# Shaping an antibody against a mycobacterial DUF4178 protein

The target, a DUF4178 domain-containing protein from Mycobacterium (possibly one domain of it): MRGSVTFREGPFVWWEHLLEGGDQPIWFSVEEDDGRLELAMWITRKDVPLRPGDPYVVDGAMFHETERGRASYTTEGTTGLPAGGEMEFVDCTNEDETVLLSFERWAPDMPWEVSTGKAVSPGELTVYAAPPPSPA

The starting antibody Fv, with heavy and light variable domains: VH: QVQLQQSAAELARPGASVKMSCKASGYTFTDYAMHWIKQRPGQGLEWIGYISPDNGNTEYNQKFRDKTTLTADKSSSTAYMQLSSLTSEDSAVYYCARKLVMRSFLYYWGQGTLVTVSA VL: QAVVTQESALTTSPGETVTLTCRSSTGAVGEDYYANWVQEKPDHLFTGLIGGTSNRLPGVPARFSGSLIGDKAALTITGAQTEDEAIYFCALYGKRLRVFGGGTKLTVL

Predicted starting complex, target first:
């Protein structure tokens, strides 16, 4: 077992799960929208010293901001994060929406964490972990 | 560049049906639901429903459930809306539209398809 | 279901700040719904402005901002320009709710 984070913002709820294995942590996000499961895999990028508001250039690609906001969260298992609180996020994507970039700050006095990710289809889940939650 | 290109204006008689299209380009068609919006002159906007092309799931505004059928063709990246049993109340401009992200509702809009129902 | 109410018309002048509001007959914006703002210019040209109540969408000029005033959503144009003359629709959005307001015609004279 790894860890999980549950996020809440207004009427919306979503999850991130920390997966075991490999040389670095991999996060798996789960979100339901318009009758679809939106799934993505994320890698934390400690090598990327960007902050929200910088020119967003990562791995030779340019990104633009799609959303920012605040969410309440709670954690389960071993995540290395606070047990719960309020976090800030800034989400970005590249021109053709094939690569994701996210900034997360888990408390006001913590540094921004940068992650890159990509969408995963439900069929790919048999390779990674337990099936995602059922659609609402 | 995300683009939503809608089919040409339709002129139809009462009682007939029309089927309009919305061809998507510049993104992965199956990654986003396609929403449909009705605009009557002087009446503002009404949300009709969506279709999710990856699995075919739909949701309709109850007002339109017996009026509309939403479909999608993954191979052509095209969403369709059929209006049945046309009346003068169906004369409007119809738009397809896509969200940017879950919480930012409709961001990308097609140019609209005018439907005119005339005896 | 829910009725979304907007001012029918507002008039402003270039350089002025104007605020449009959006309220629901049920629930509160920010707790039960997100507010989204869309601009309609002549010949049915629709452009998304604000999502998630306060997120300025890509390509939208910085003079547009979204906020809450109590349980209502607000669109503020700081330093209105003549090209901002348009109809502005608010849509209240949640998991199961998608309702547009009647639109506000903004005139810039």
């Amino acid at each position: 077992m790894r860890g999980s984070v549950t996020f809440r913002e207004g009427p919306f709820v979503w999850w991130e799960h920390l997966l075991e294995g490999g040389d670095q942590p991999i996060w798996f996000s789960v979100e339901e929208d318009d009758g679809r499961l939106e799934l993505a895999m994320w890698i934390t990028r400690k090598d990327v010293p960007l902050r929200p508001g910088d020119p967003y250039v990562v791995d030779g690609a340019m990104f633009h901001e799609t959303e920012r906001g605040r969410a309440s969260y709670t954690t389960e298992g071993t995540t290395g994060l606070p047990a719960g609180g309020e976090m800030e996020f800034v989400d970005c994507t590249n021109e053709d929406e094939t690569v994701l970039l996210s900034f997360e700050r888990w408390a006001p006095d913590m540094p921004w964490e940068v992650s890159t990710g990509k969408a995963v289809s439900p069929g790919e889940l048999t390779v990674y972990a337990a099936p995602p939650p059922s659609p609402a | 560049q995300v683009q939503l290109q809608q089919s040409a204006a339709e002129l139809a008689r009462p009682g007939a049906s029309v089927k309009m299209s919305c061809k998507a380009s510049g993104y992965t068609f199956t990654d986003y639901a396609m929403h449909w919006i009705k605009q009557r002159p002087g009446q503002g906007l009404e949300w009709i429903g969506y279709i999710s092309p990856d699995n075919g799931n739909t949701e309709y505004n109850q007002k339109f459930r017996d009026k509309t059928t939403l479909t999608a063709d993954k191979s052509s990246s095209t969403a369709y809306m059929q209006l049945s049993s046309l009346t003068s109340e169906d004369s409007a401009v119809y738009y397809c539209a896509r969200k940017l992200v879950m919480r930012s509702f409709l961001y990308y809009w097609g140019q609209g398809t005018l439907v005119t129902v005339s005896a | 279901q829910a009725v979304v109410t907007q001012e029918s018309a507002l008039t402003t002048s270039p350089g002025e700040t104007v605020t449009l509001t959006c309220r629901s007959s049920t629930g509160a914006v920010g707790e039960d719904y997100y507010a989204n703002w869309v601009q309609e210019k002549p010949d049915h040209l629709f452009t998304g402005l604000i999502g998630g109540t306060s997120n300025r969408l890509p390509g939208v000029p910085a003079r547009f901002s979204g906020s809450l005033i109590g349980d209502k959503a607000a669109l503020t144009i700081t330093g209105a320009q003549t090209e901002d003359e348009a109809i502005y629709f608010c849509a209240l959005y949640g998991k199961r709710l998608r309702v547009f307001g009647g639109g506000t015609k903004l005139t810039v004279l």

The site is an acidic surface of strands and loops. Target E9, E31, D33, D34, E67 and E97 face basic antibody side chains, while target P11, F12 and W14 offer a nonpolar patch. The heavy chain's CDR-H2 meets the target turn at D34 and G35, and the neighbouring R36. Residues are numbered sequentially along each chain, not by an antibody scheme.

All structures and binding outcomes here are computed predictions, and none is measured in an assay. Each step mutates the template, the best design so far, and is compared with it.

## 1. Heavy R103N

Heavy R103N is predicted to be harmful. The arginine, in CDR-H3, forms salt bridges with target E9, E31 and E67 and lies against F12 and W14. Asparagine still touches F12 and hydrogen-bonds to target E31, E32 and D33, but a short, neutral amide probably cannot replace a long cation among carboxylates. The template keeps R103.

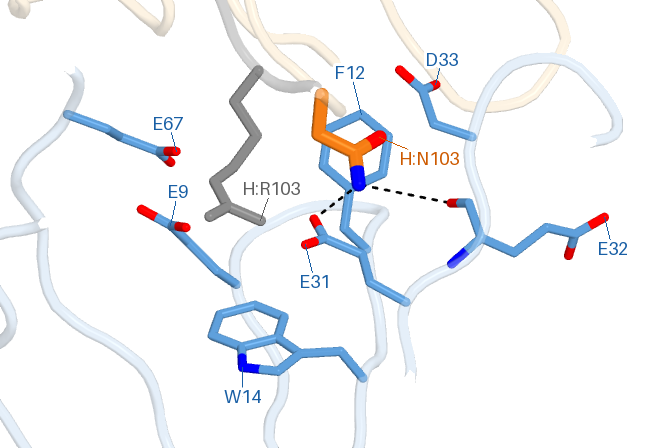
Heavy R103N near target E9, F12, E31 and E67, with the old side chain gray, the new one orange and target residues blue. Each close-up shows one of several predicted models, with close polar atoms joined by dashes; the text counts only contacts that most of the models share.

## 2. Heavy Y50R

Predicted affinity is lower with heavy Y50R. The CDR-H2 tyrosine rests against target D34 and hydrogen-bonds to the G35 backbone. Arginine bonds to the D34 backbone instead, without forming a salt bridge, so it may bring a buried charge with little compensation. The mutation is dropped.

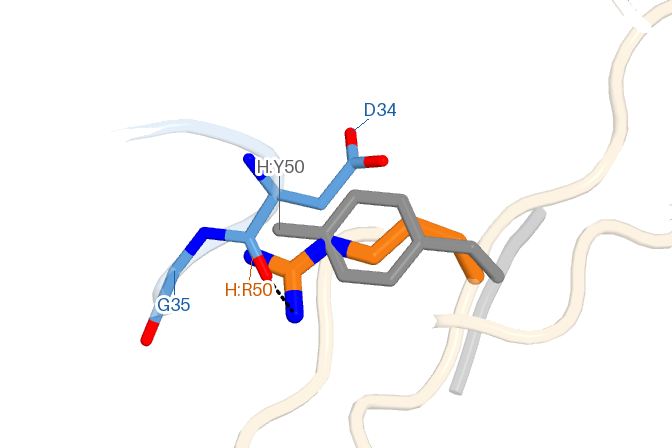
Heavy Y50R beside target D34 and G35.

## 3. Light Y34I

Light Y34I is predicted to be neutral. The CDR-L1 tyrosine hydrogen-bonds to the side chain and backbone of target E9 and covers P11 and F12, whereas isoleucine touches only F12. The bonds to E9 therefore seem to contribute little overall. The template is unchanged.

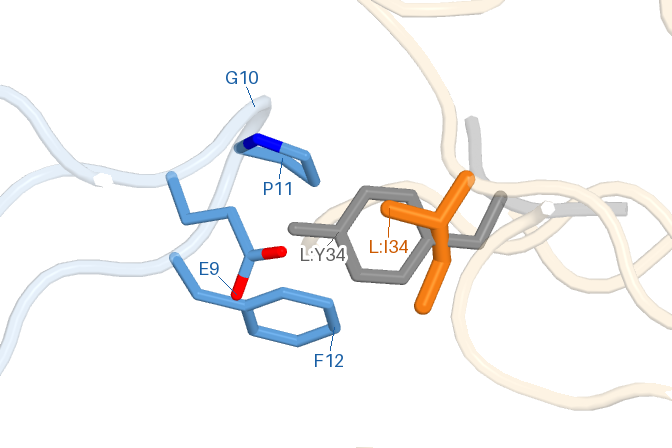
Light Y34I with target E9, G10, P11 and F12.

## 4. Heavy Y50S and light K95I

Together, heavy Y50S and light K95I are predicted to destabilize the complex. Serine makes no lasting target contact, and heavy E59 now sits near the like charge of target D34. In CDR-L3, isoleucine touches target P11 and F12 but lacks the lysine's hydrogen bond to the E32 backbone. Either mutation could be responsible, and neither is kept.

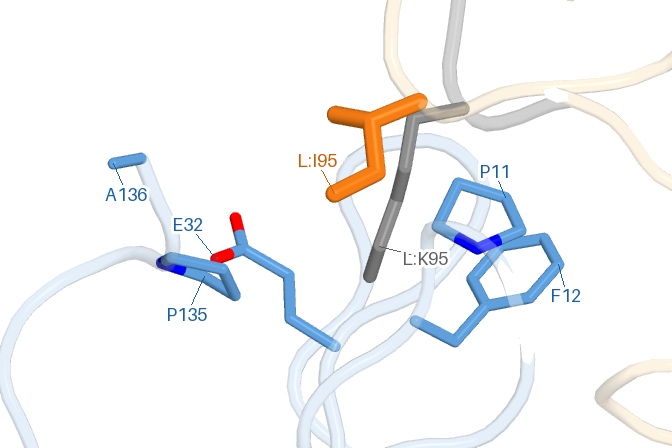
Light K95I near target P11, F12 and E32.

## 5. Light Y34F

Light Y34F is predicted to be beneficial. Removing the hydroxyl ends the hydrogen bonds to target E9, but the ring now lies along E9, G10, P11 and F12. Considered with step 3, this suggests that broad nonpolar coverage of the loop is worth more than polar bonds to its edge. F34 enters the template.

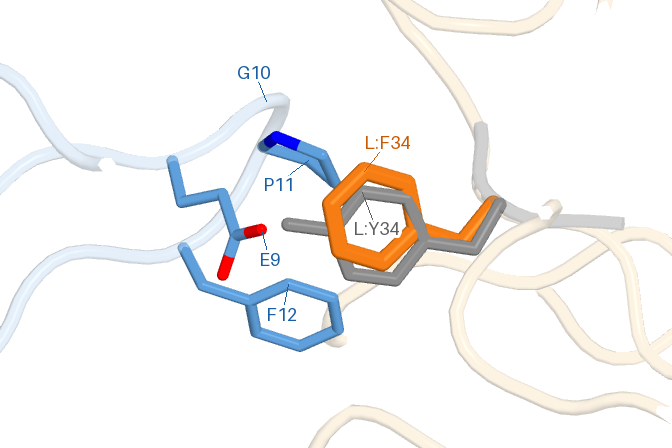
Light Y34F against target E9, G10, P11 and F12.

## 6. Heavy M102T

Heavy M102T is predicted to be harmless, though no gain. The CDR-H3 methionine touches target F12, E31 and D33. Threonine gives up F12, keeps the others and hydrogen-bonds to target E38, plausibly an even trade. The template retains methionine.

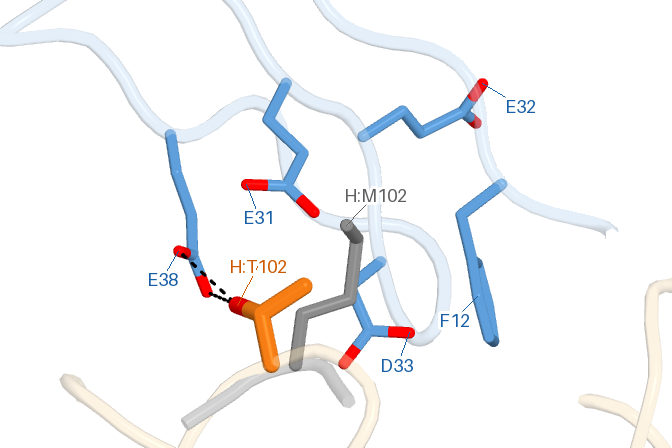
Heavy M102T among target F12, E31, D33 and E38.

## 7. Heavy M102F and light F34Y

Predicted affinity is much lower when heavy M102F accompanies light F34Y. The new heavy-chain ring leaves target F12 and lies among E31, D33 and E38, a polar setting for phenylalanine. The restored tyrosine regains its bonds to target E9 but loses G10 and P11. Step 5 suggests that this reversal explains some of the cost; M102F is not tested alone. Both are discarded.

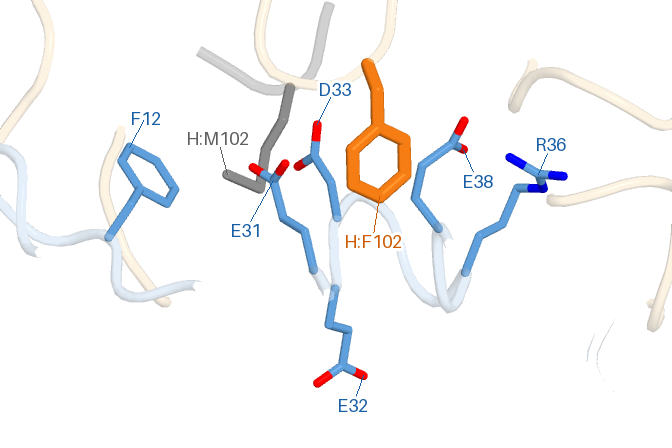
Heavy M102F near target F12, E31, D33 and E38.

## 8. Heavy Y50A and heavy L100I

The pairing of heavy Y50A with heavy L100I is predicted to be strongly deleterious. Alanine no longer reaches target D34 or G35, and heavy E59 again approaches the like-charged D34. In CDR-H3, isoleucine touches target T66 just as leucine does. The visible damage centres on position 50, but this pair cannot apportion the cost. The template stands.

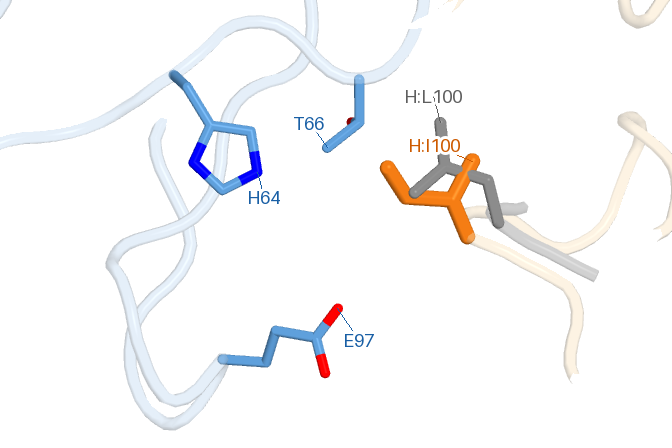
Heavy L100I with target H64, T66 and E97.

## 9. Heavy L100I

On its own, heavy L100I is predicted to be harmful. Here isoleucine loses target T66 and only grazes E97, perhaps because branching next to the backbone fits the loop less well. The penalty is smaller than in step 8, implying that Y50A adds a cost there. Leucine stays.

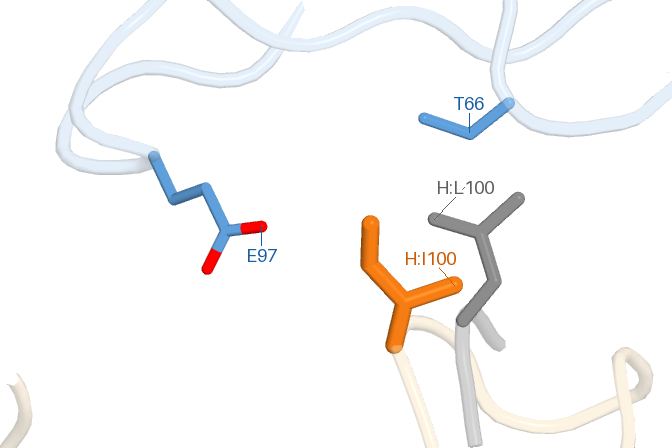
Heavy L100I near target T66 and E97.

## 10. Heavy Y50P

Heavy Y50P is predicted to be neutral. Proline stays against target D34, but the hydrogen bond to G35 goes and heavy E59 moves close to D34. Heavy S52 switches its hydrogen bond from the D34 backbone to target R36. The contacts do not explain this tolerance, which cautions against calling the tyrosine's hydrogen bond essential. The template keeps Y50.

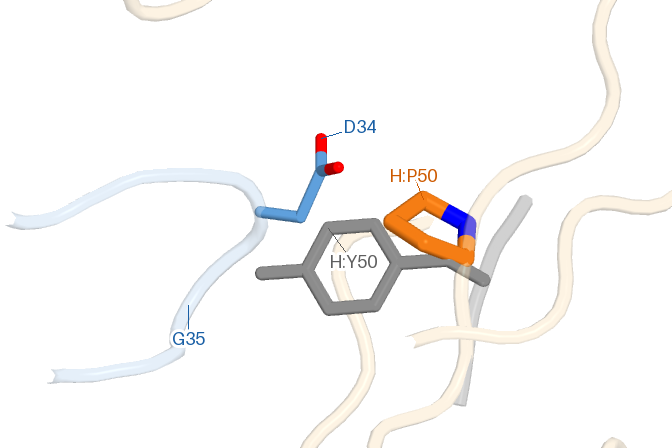
Heavy Y50P beside target D34 and G35.

## 11. Heavy V101R

Predicted affinity is about the same with heavy V101R. The CDR-H3 valine simply touches target E67, while arginine forms salt bridges with E31, E38 and E67. Meanwhile heavy R103 loses contact with target F12. That loss, or the cost of stripping water from the charges, may cancel the gain. Valine remains.

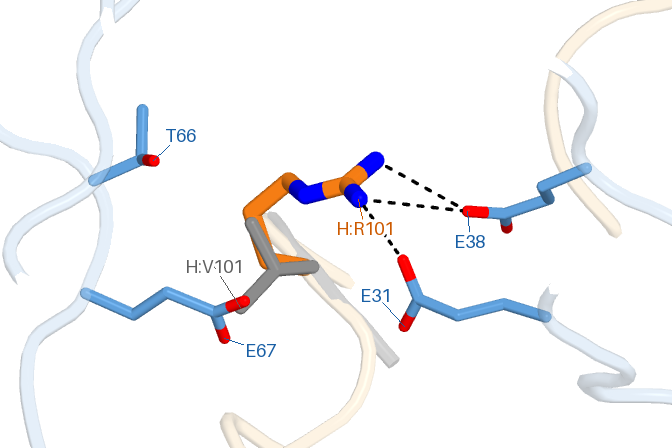
Heavy V101R among target E31, E38, T66 and E67.

## 12. Heavy Y50F and heavy N55D

Combining heavy Y50F with heavy N55D is predicted to destabilize the complex. Phenylalanine still touches target D34, but aspartate makes no lasting contact. The hydrogen bonds from heavy positions 50, 55 and 57 to the target G35 backbone all disappear. Their joint loss, or extra negative charge near an acidic surface, could explain the result. Neither mutation is carried forward.

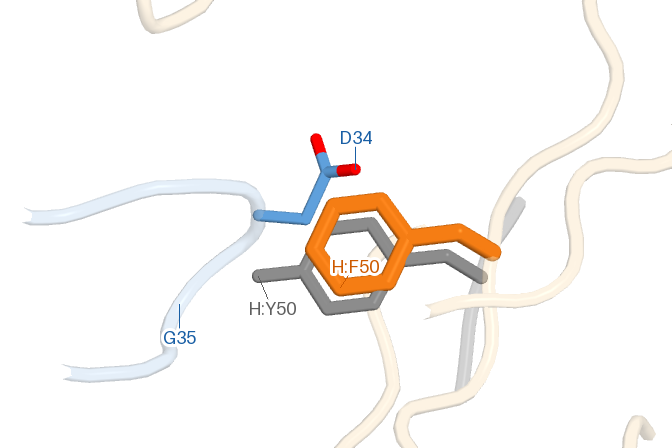
Heavy Y50F beside target D34 and G35.

## 13. Heavy S52F

Heavy S52F is predicted to be very harmful. The small CDR-H2 serine hydrogen-bonds to the target D34 backbone and touches R36. Phenylalanine keeps only the R36 contact, while heavy N55 loses its bond to G35 and heavy D54 lies less closely against R36. The ring probably crowds the turn. Serine stays.

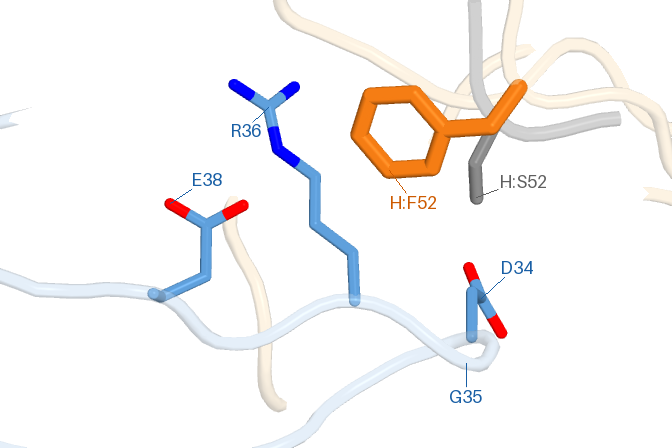
Heavy S52F near target D34, G35 and R36.

## 14. Light G94R

With light G94R, predicted affinity is far lower. The CDR-L3 glycine merely brushes target P11 and F12, and arginine finds no stable partner. Distant contacts vanish, including the salt bridge from heavy R98 to target E97. Glycine may permit a loop shape that arginine disturbs, shifting the whole antibody. The mutation is rejected.

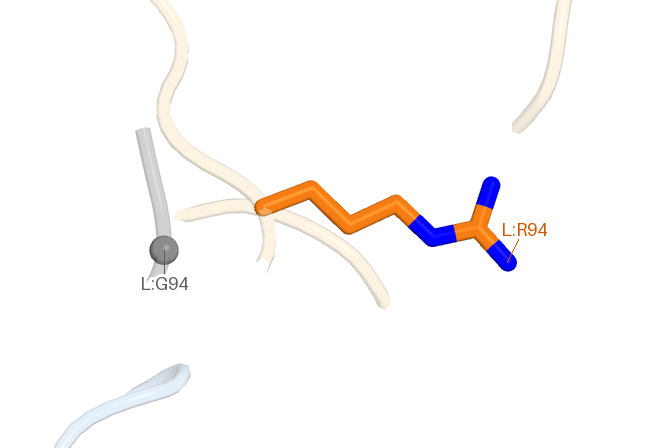
Light G94R, with the old binder laid onto the new pose and no target residue close enough to be drawn.

## 15. Heavy R103K and light N55E

Heavy R103K with light N55E is predicted to be deleterious. Lysine preserves the salt bridges to target E9 and E67 but not arginine's contact with F12 and W14. In CDR-L2, glutamate keeps the hydrogen bond to the target R68 backbone while placing a negative charge beside E67. Either change could account for the loss, and the template takes neither.

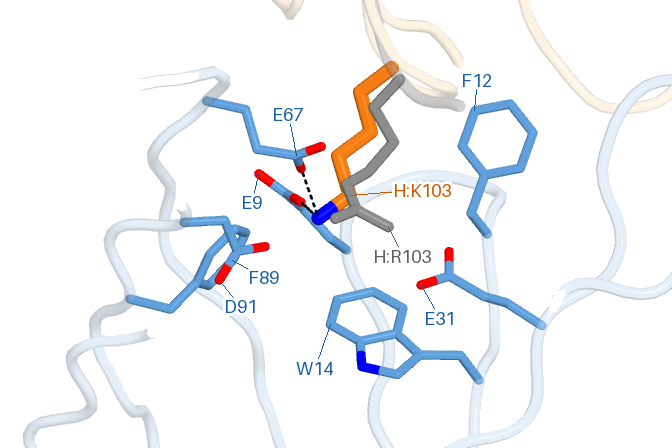
Heavy R103K near target E9, F12, W14 and E67.

## 16. Heavy D31W and heavy D54E

Heavy D31W and heavy D54E are together predicted to stabilize the complex. In CDR-H1, tryptophan retains the backbone hydrogen bond to target R36 and reaches A119. In CDR-H2, the longer glutamate keeps the salt bridge to R36 and adds contact with target P122. Wider coverage of the site's rim may outweigh the contacts that heavy S52 loses, though neither mutation can be credited alone. Both join the template.

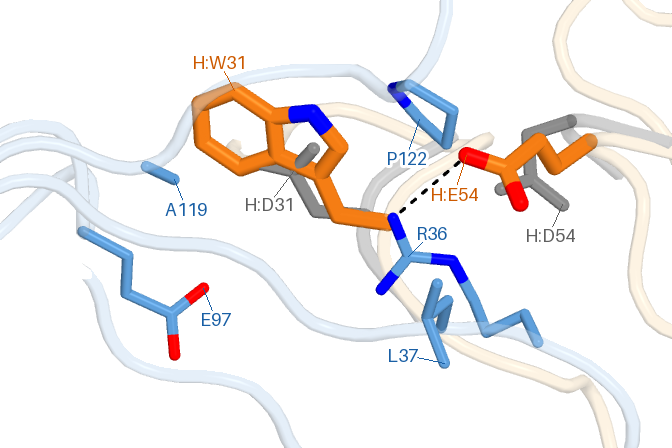
Heavy D31W and D54E around target R36, A119 and P122.

## 17. Heavy Y32H

Heavy Y32H is predicted to be helpful. The CDR-H1 tyrosine lies against target E97, whereas the smaller histidine hardly reaches it. The contacts do not explain the gain. H32 joins the template.

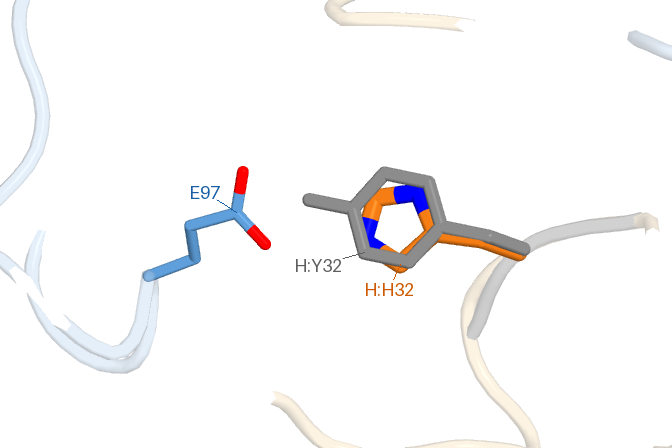
Heavy Y32H beside target E97.

## What the target wants

The best design carries light Y34F and heavy D31W, Y32H and D54E. Its interface is confidently modelled, and its predicted affinity is much higher than that of the starting antibody.

Its sequence: VH: QVQLQQSAAELARPGASVKMSCKASGYTFTWHAMHWIKQRPGQGLEWIGYISPENGNTEYNQKFRDKTTLTADKSSSTAYMQLSSLTSEDSAVYYCARKLVMRSFLYYWGQGTLVTVSA VL: QAVVTQESALTTSPGETVTLTCRSSTGAVGEDYFANWVQEKPDHLFTGLIGGTSNRLPGVPARFSGSLIGDKAALTITGAQTEDEAIYFCALYGKRLRVFGGGTKLTVL

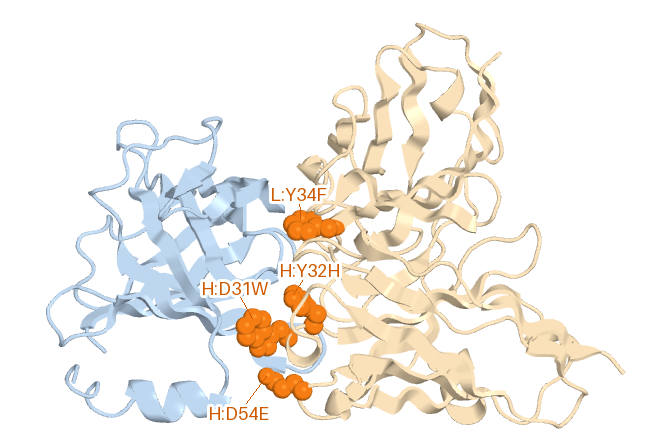
The final complex, with the target pale blue, the antibody pale orange and the side chains that differ from the start as orange spheres.

The predictions favor positive charge with well-placed partners. Heavy R103 pairs with target E9 and E67 while lying against F12 and W14. Heavy K99, heavy R98 and light R98 serve target D33, D34 and E97, although these pairings are never tested by mutation.

At the target loop from E9 to F12, the preferred side chain is a nonpolar ring, light F34. The D34–G35 turn suits a small residue at heavy 52 and hydrogen-bonding neighbours such as heavy Y50 and N55, although proline is tolerated at 50. Near target R36, the favored combination is heavy W31 with E54, alongside H32. Heavy 100 prefers leucine to isoleucine against target T66, while heavy 101 and 102 allow some variation.

The predictions argue against bulk at heavy 52 or light 94, a short neutral residue at heavy 103, and arginine at heavy 50. Acidic as this target is, none of the added arginines raises predicted affinity, so charge appears useful only where it also fits.